# Shaping a minibinder for a viral capsid protein

The target is the major capsid protein of Sulfolobus islandicus rod-shaped virus 2, or a portion of it: MAKGHTSRSYSQRYAKWQAKFNAFSNPTVASTILSNVSPVAQQNFQTNVPKFTSVNENVSAVLTQYGITGPNRAIYQGFGLKVARALNRIGSGPALVNMINGLKGYYISAFNANPQVLDAVVNIITGSPTGYVS

The starting minibinder has 94 residues: DEDEDEEEDEEEEERILRILADQLLADIEEEFGEDGNFSESDLKVILKAMVSKMTADELSDLIDAFIEEFAGSSKLANRIARVLRRIKRELEAQ

Predicted complex (target, then binder):
């Protein structure tokens, strides 16, 4: 067992930072933002939400299948959103493959992400019927 | 051997900040679209709400992580960094 290994406080540090960060998944935060932005920004929100809903659901299903719980789910959800965003922006082809390989390497190195789970997330996103894949 | 605890603490903090920076960019891109689809005024409203519970020091750490990760990656990322710095300056001025 490593001396002074921060597993004692990692969940607490993560929770502390997450408590300070307000995500759009909080409906009170989303409503406050939408009440104070321009009609153009409101319309963008309404237009864009459906594009990403299935990504979150598909990644969550993969994480449940692999038994990923707690704060570690955020790592893989973040990875999945980056893959989906890259697919939407770049489209299929060698440039996407290079981006995904770089993202996988980053998540393994920075977050100790499990390569098998990362591959499963890539597969469900790039094979998804949502429109990110086509 | 004796430096392991300090490296692990810094590594954890950097890892958490990278997750938050990633979430911030992804949330804005997904919900509000790419650069040019909304104003800097809208972006300031959005970003102030997302980071409203952070101190200036915490926001500074988040901005550093965001810039390290995303500087030059897109016009939107550059605008986010600029607006976050403005929000930080406003917090420091009270």
């Amino acid at each position: 067992m490593a001396k002074g290994h921060t597993s004692r406080s990692y969940s607490q540090r993560y929770a502390k930072w997450q408590a300070k960060f307000n995500a759009f998944s909080n409906p009170t935060v989303a409503s406050t933002i939408l009440s104070n932005v321009s009609p153009v920004a409101q319309q963008n929100f309404q237009t864009n939400v459906p594009k990403f809903t299935s990504v979150n659901e598909n990644v969550s299903a993969v994480l449940t299948q692999y038994g990923i719980t707690g704060p570690n789910r955020a790592i893989y959800q973040g990875f999945g959103l980056k893959v989906a965003r890259a697919l939407n922006r770049i489209g299929s082809g060698p440039a996407l493959v290079n981006m995904i390989n770089g993202l996988k390497g980053y998540y393994i190195s920075a977050f100790n992400a499990n390569p098998q789970v990362l591959d499963a997330v890539v597969n469900i996103i790039t094979g998804s019927p949502t429109g990110y894949v086509s | 051997d004796e430096d392991e605890d300090e490296e692990e603490d810094e590594e954890e903090e950097e890892r958490i900040l990278r997750i938050l920076a990633d979430q911030l960019l992804a949330d804005i891109e997904e919900e509000f679209g790419e650069d040019g689809n909304f104003s800097e005024s809208d972006l300031k409203v959005i970003l102030k709400a997302m980071v409203s519970k952070m101190t200036a020091d915490e926001l500074s750490d988040l901005i550093d992580a965001f810039i390290e990760e995303f500087a030059g990656s897109s016009k939107l990322a550059n605008r986010i960094a600029r607006v976050l710095r403005r929000i930080k300056r406003e917090l420091e001025a009270q």

The site is largely helical. The binder's first helix lies along target residues Y10, Y14, W17 and F21 and reaches F45 and F52. Its second helix meets the target loop containing N22 and F24, and its third approaches target K20.

All structures and outcomes here come from computation, with nothing measured at the bench. Each round makes one substitution in the parent sequence, meaning the best design so far, and only improvements are carried forward.

## 1. Position 58

Binder E58 rests against target W17 and forms a salt bridge with target K20. What happens when E to D at position 58 shortens it?

Predicted stability stays about level. Aspartate keeps both contacts, which suggests that the shorter acid still has enough reach.

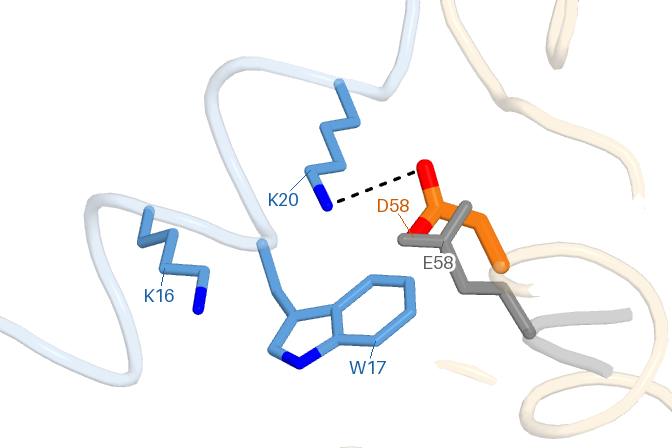
E to D at position 58, with the old side chain gray, the new one orange and target K16, W17 and K20 blue. The close-ups each come from a single predicted structure, whose polar contacts are dashed; the discussion ignores those that don't recur across predictions.

## 2. Position 23

In the first helix, binder Q23 hydrogen-bonds to target Q18 and touches target F21. How does Q to H at position 23 fare?

It is predicted to leave the complex about as stable as before. Histidine stays against F21 but loses the hydrogen bond, so that bond may contribute little.

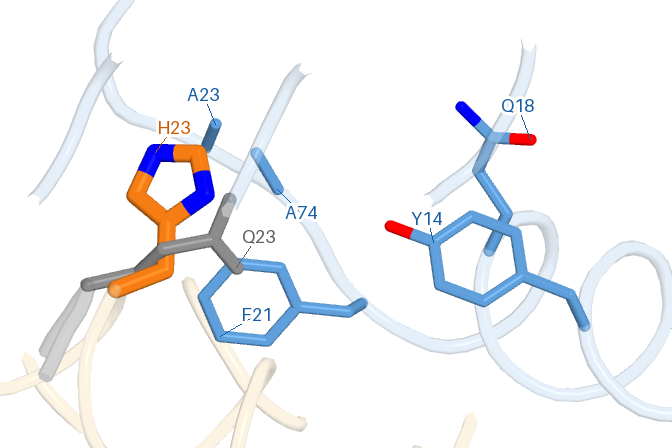
Q to H at position 23, near target Y14, Q18 and F21.

## 3. Position 58

Binder E58 still pairs with target K20 beside target W17. What comes of removing its charge, with E to Q at position 58?

The prediction hardly moves. Glutamine touches W17 but lets go of K20, implying that this salt bridge is dispensable.

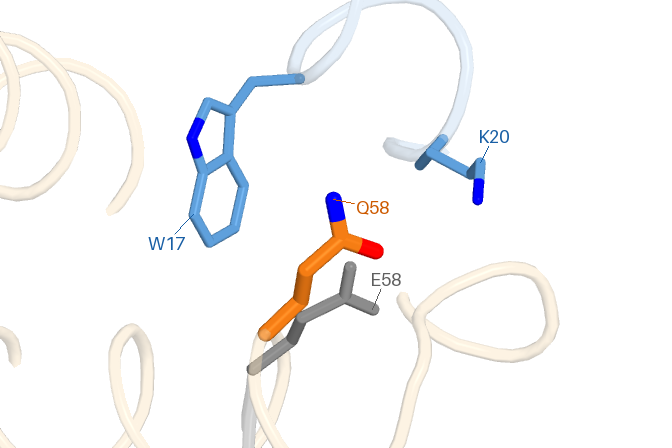
E to Q at position 58, near target W17 and K20, with the old binder overlaid on the new pose.

## 4. Position 23

What if Q to F at position 23 replaces the binder's polar partner of target Q18 and F21 with a hydrophobic ring?

No clear shift in stability is predicted. Phenylalanine keeps F21 and reaches target Q77 and L81 while giving up the bond to Q18. The gains and losses may cancel.

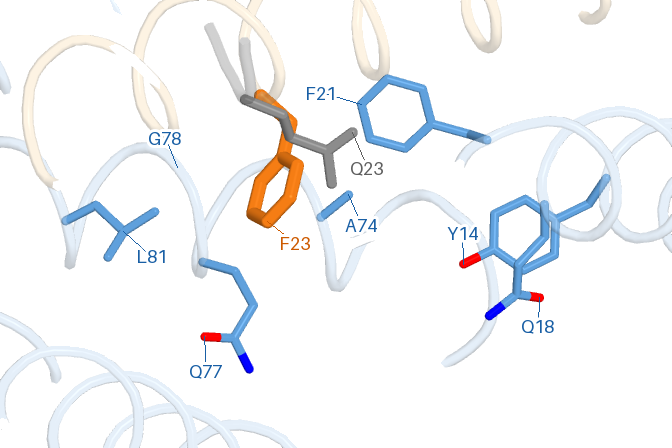
Q to F at position 23, near target Q18, F21, Q77 and L81.

## 5. Position 50

In the second helix, binder M50 nestles against target F21 and F24, and its backbone hydrogen-bonds to that of target N22. What does M to Y at position 50 do?

It is predicted to destabilize the complex, though with some doubt. The binder cannot be placed reliably, so its new contacts are unknown. A rigid, bulky ring may fit poorly where the backbones come so close.

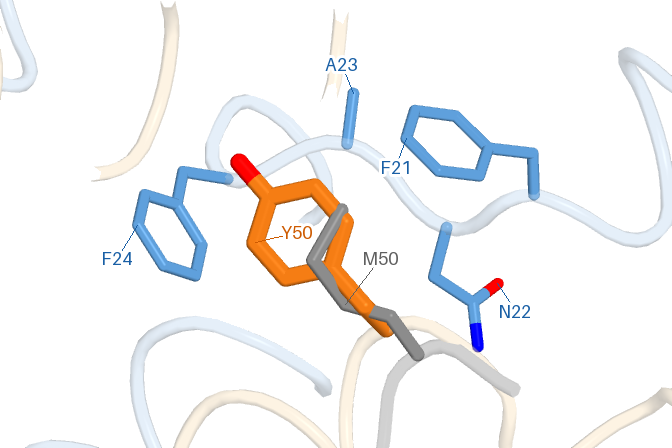
M to Y at position 50, near target F21, N22 and F24.

## 6. Position 28

Binder I28, in the first helix, only grazes target F24. How does the complex respond to I to K at position 28?

Lysine is predicted to destabilize it, and no dependable arrangement emerges. With no contacts to read, one guess is that the charge disturbs hydrophobic packing that holds the binder in shape.

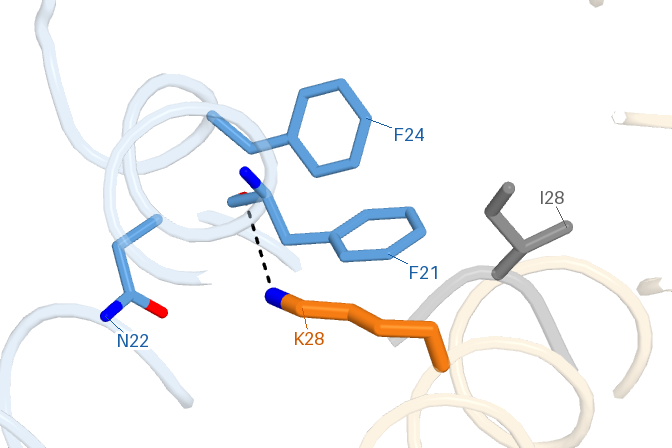
I to K at position 28, near target F21, N22 and F24, with the old binder overlaid on the new pose.

## 7. Position 17

Binder L17 leans on target W17 from the first helix. Does moving its branch point, with L to I at position 17, make a difference?

Computed stability is much the same. Isoleucine also meets the tryptophan, so either hydrophobic shape seems adequate.

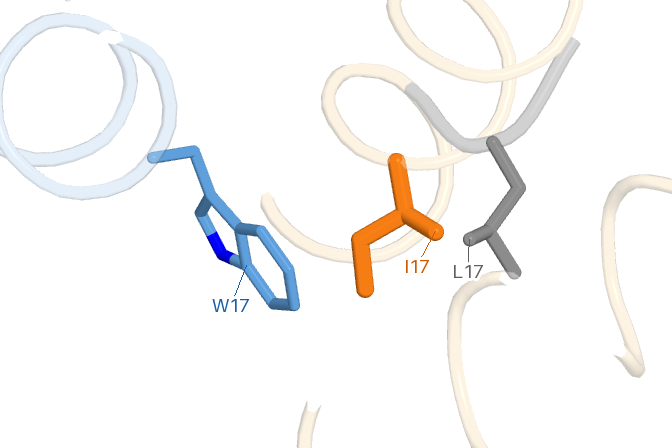
L to I at position 17, beside target W17.

## 8. Position 18

Neighboring binder R18 makes only glancing contact with target Y106. What follows from R to W at position 18?

The substitution is predicted to be neutral. Tryptophan does settle against Y106, but this contact may be too peripheral to matter.

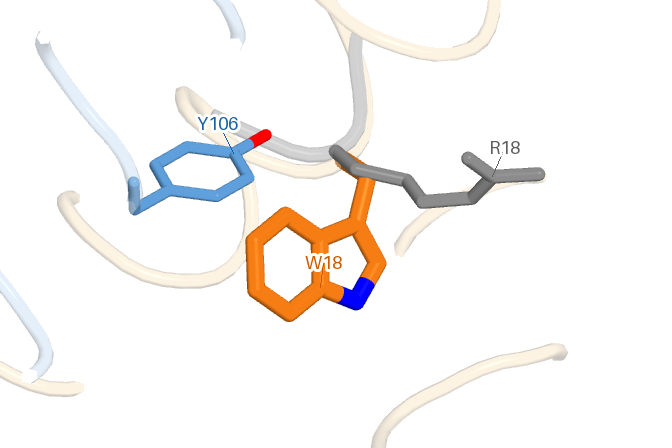
R to W at position 18, beside target Y106, with the old binder overlaid on the new pose.

## 9. Position 50

Binder M50 still sits against target F21 and F24, with its backbone bonded to target N22. What about M to L at position 50?

Leucine is predicted to stabilize the complex and enters the parent sequence. It keeps the backbone bond and F24 but no longer touches F21, while binder L20 gains target Y14 and Q18. Smaller than tyrosine and less flexible than methionine, leucine may seat the helix more neatly against the loop.

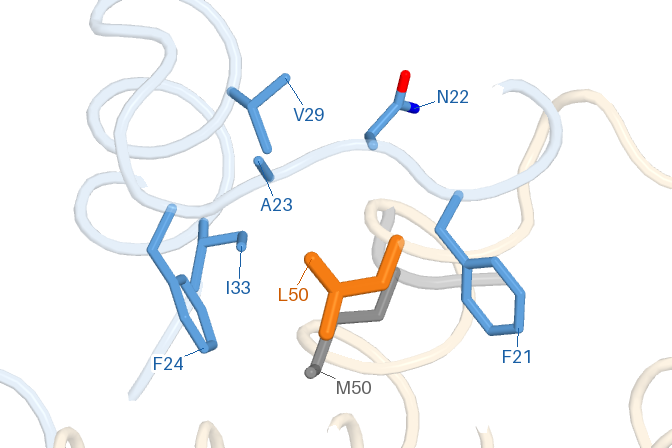
M to L at position 50, near target F21, N22, F24 and I33.

## 10. Position 16

In the first helix, binder I16 lies among target Y10, R13, Y14 and W17. What is the effect of its isomer, I to L at position 16?

This substitution is predicted to destabilize the complex and is discarded. Leucine loses W17, and the salt bridge from binder E12 to target R13 also disappears. Isoleucine's branch near the backbone probably suits this pocket better.

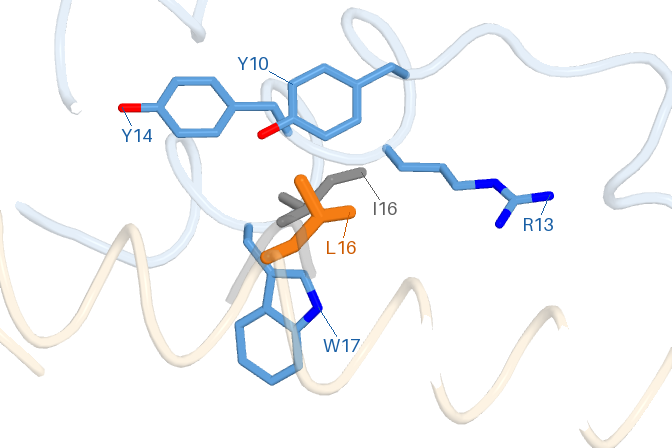
I to L at position 16, among target Y10, R13, Y14 and W17.

## 11. Position 13

A helical turn away, binder E13 hydrogen-bonds to target W17. What happens when E to R at position 13 reverses its charge?

Little changes in predicted stability. Arginine lies against the tryptophan instead, perhaps trading one modest interaction for another.

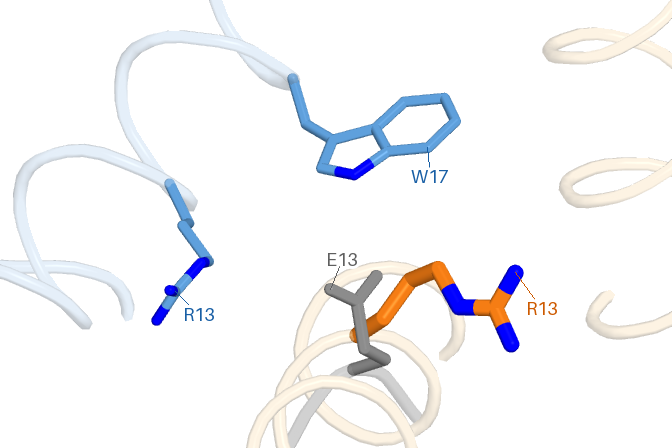
E to R at position 13, near target R13 and W17.

## 12. Position 69

In the current parent sequence, binder E69 in the third helix has no consistent target partner. How does E to L at position 69 play out?

It is predicted neither to stabilize nor to destabilize the complex. Leucine reaches target F111, but the first helix loses some contacts with target Y10, R13 and Y14, possibly offsetting the gain.

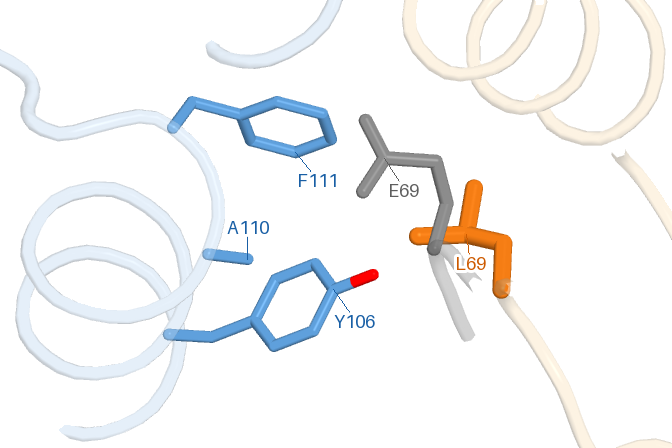
E to L at position 69, near target Y106, A110 and F111.

## 13. Position 30

Late in the first helix, binder E30 touches target F52 and hydrogen-bonds through its backbone to target N48. What does E to F at position 30 bring?

The ring is predicted to stabilize the complex, and it joins L50 in the parent sequence. The backbone bond remains, and phenylalanine contacts target N48, K51, F52, V55, L81, A84 and R85. It likely fills a hydrophobic hollow, partly walled by the carbon chains of lysine and arginine, where an acid would be costly to bury.

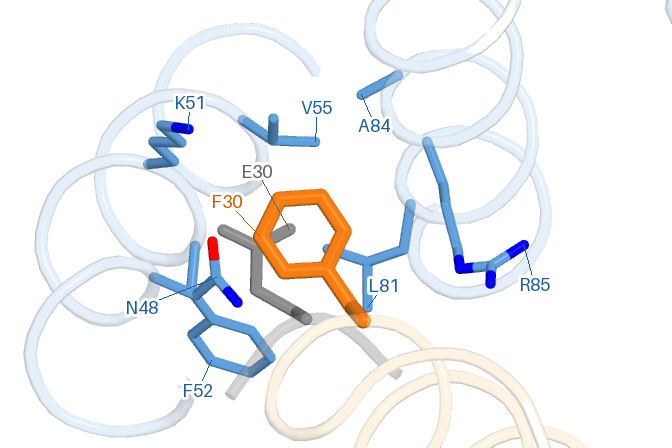
E to F at position 30, among target N48, K51, F52, V55, L81, A84 and R85.

## 14. Position 58

With L50 and F30 in place, binder E58 still meets target W17 and K20. How does E to D at position 58 fare in this setting?

Now it is predicted to stabilize the complex slightly, and it is kept. Aspartate has the same partners, while binder R15 gains a hydrogen bond to the backbone of target F111. The local contacts do not explain the difference from round 1.

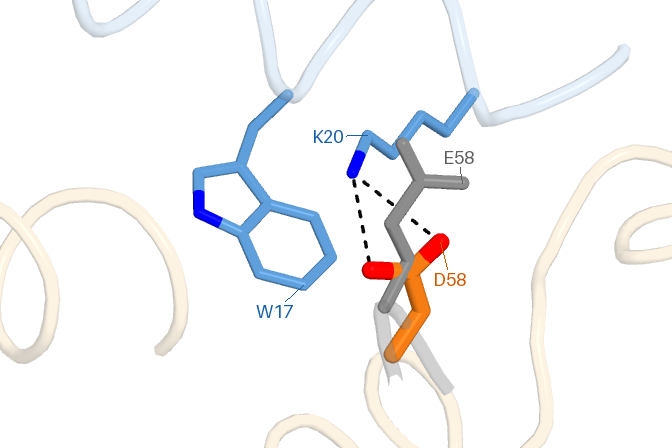
E to D at position 58, beside target W17 and K20.

## 15. Position 73

Binder S73 sits in a loop without lasting target contact. Does adding a charge, with S to E at position 73, matter?

Predicted stability is essentially unchanged, so serine stays. Glutamate finds no regular partner either, presumably because the target is too distant.

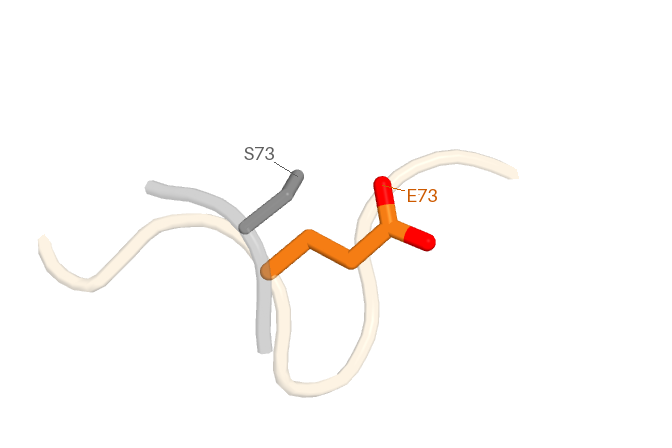
S to E at position 73, with no target residue near enough to draw.

## What the predictions favor

The best design carries M to L at position 50, E to F at position 30 and E to D at position 58: DEDEDEEEDEEEEERILRILADQLLADIEFEFGEDGNFSESDLKVILKALVSKMTADDLSDLIDAFIEEFAGSSKLANRIARVLRRIKRELEAQ

Its complex is predicted to be far more stable than the starting one, although confidence in the modelled interface is moderate.

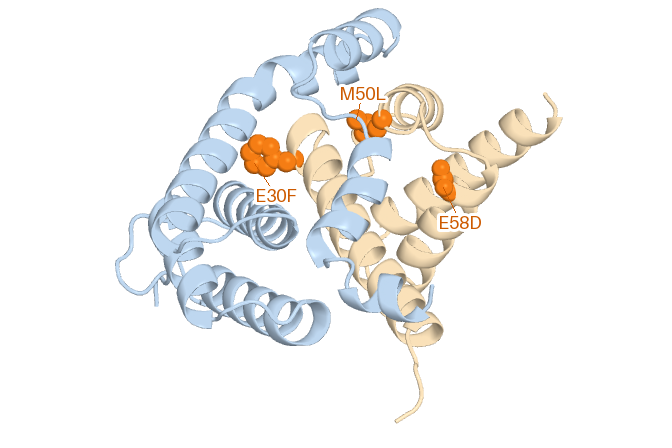
The final complex, with the target pale blue, the binder pale orange and the substituted side chains as orange spheres.

The predictions favor hydrophobic side chains of the appropriate shape at three binder positions: isoleucine at 16 among target Y10, Y14 and W17; phenylalanine at 30 against target F52, V55 and L81; and leucine at 50 beside target F24, with its backbone bonded to target N22. Around these, binder acids at 9, 12, 22, 29 and 34 pair with the target's basic residues, though their importance is untested. Aspartate at 58 has a slight edge only in the later parent sequence.

The substitutions tried at binder positions 13, 17, 18, 23, 69 and 73 are tolerated without predicted benefit, even where they add contacts. The predictions argue against leucine at 16, lysine in place of the hydrophobic residue at 28 and, less certainly, bulky tyrosine at 50.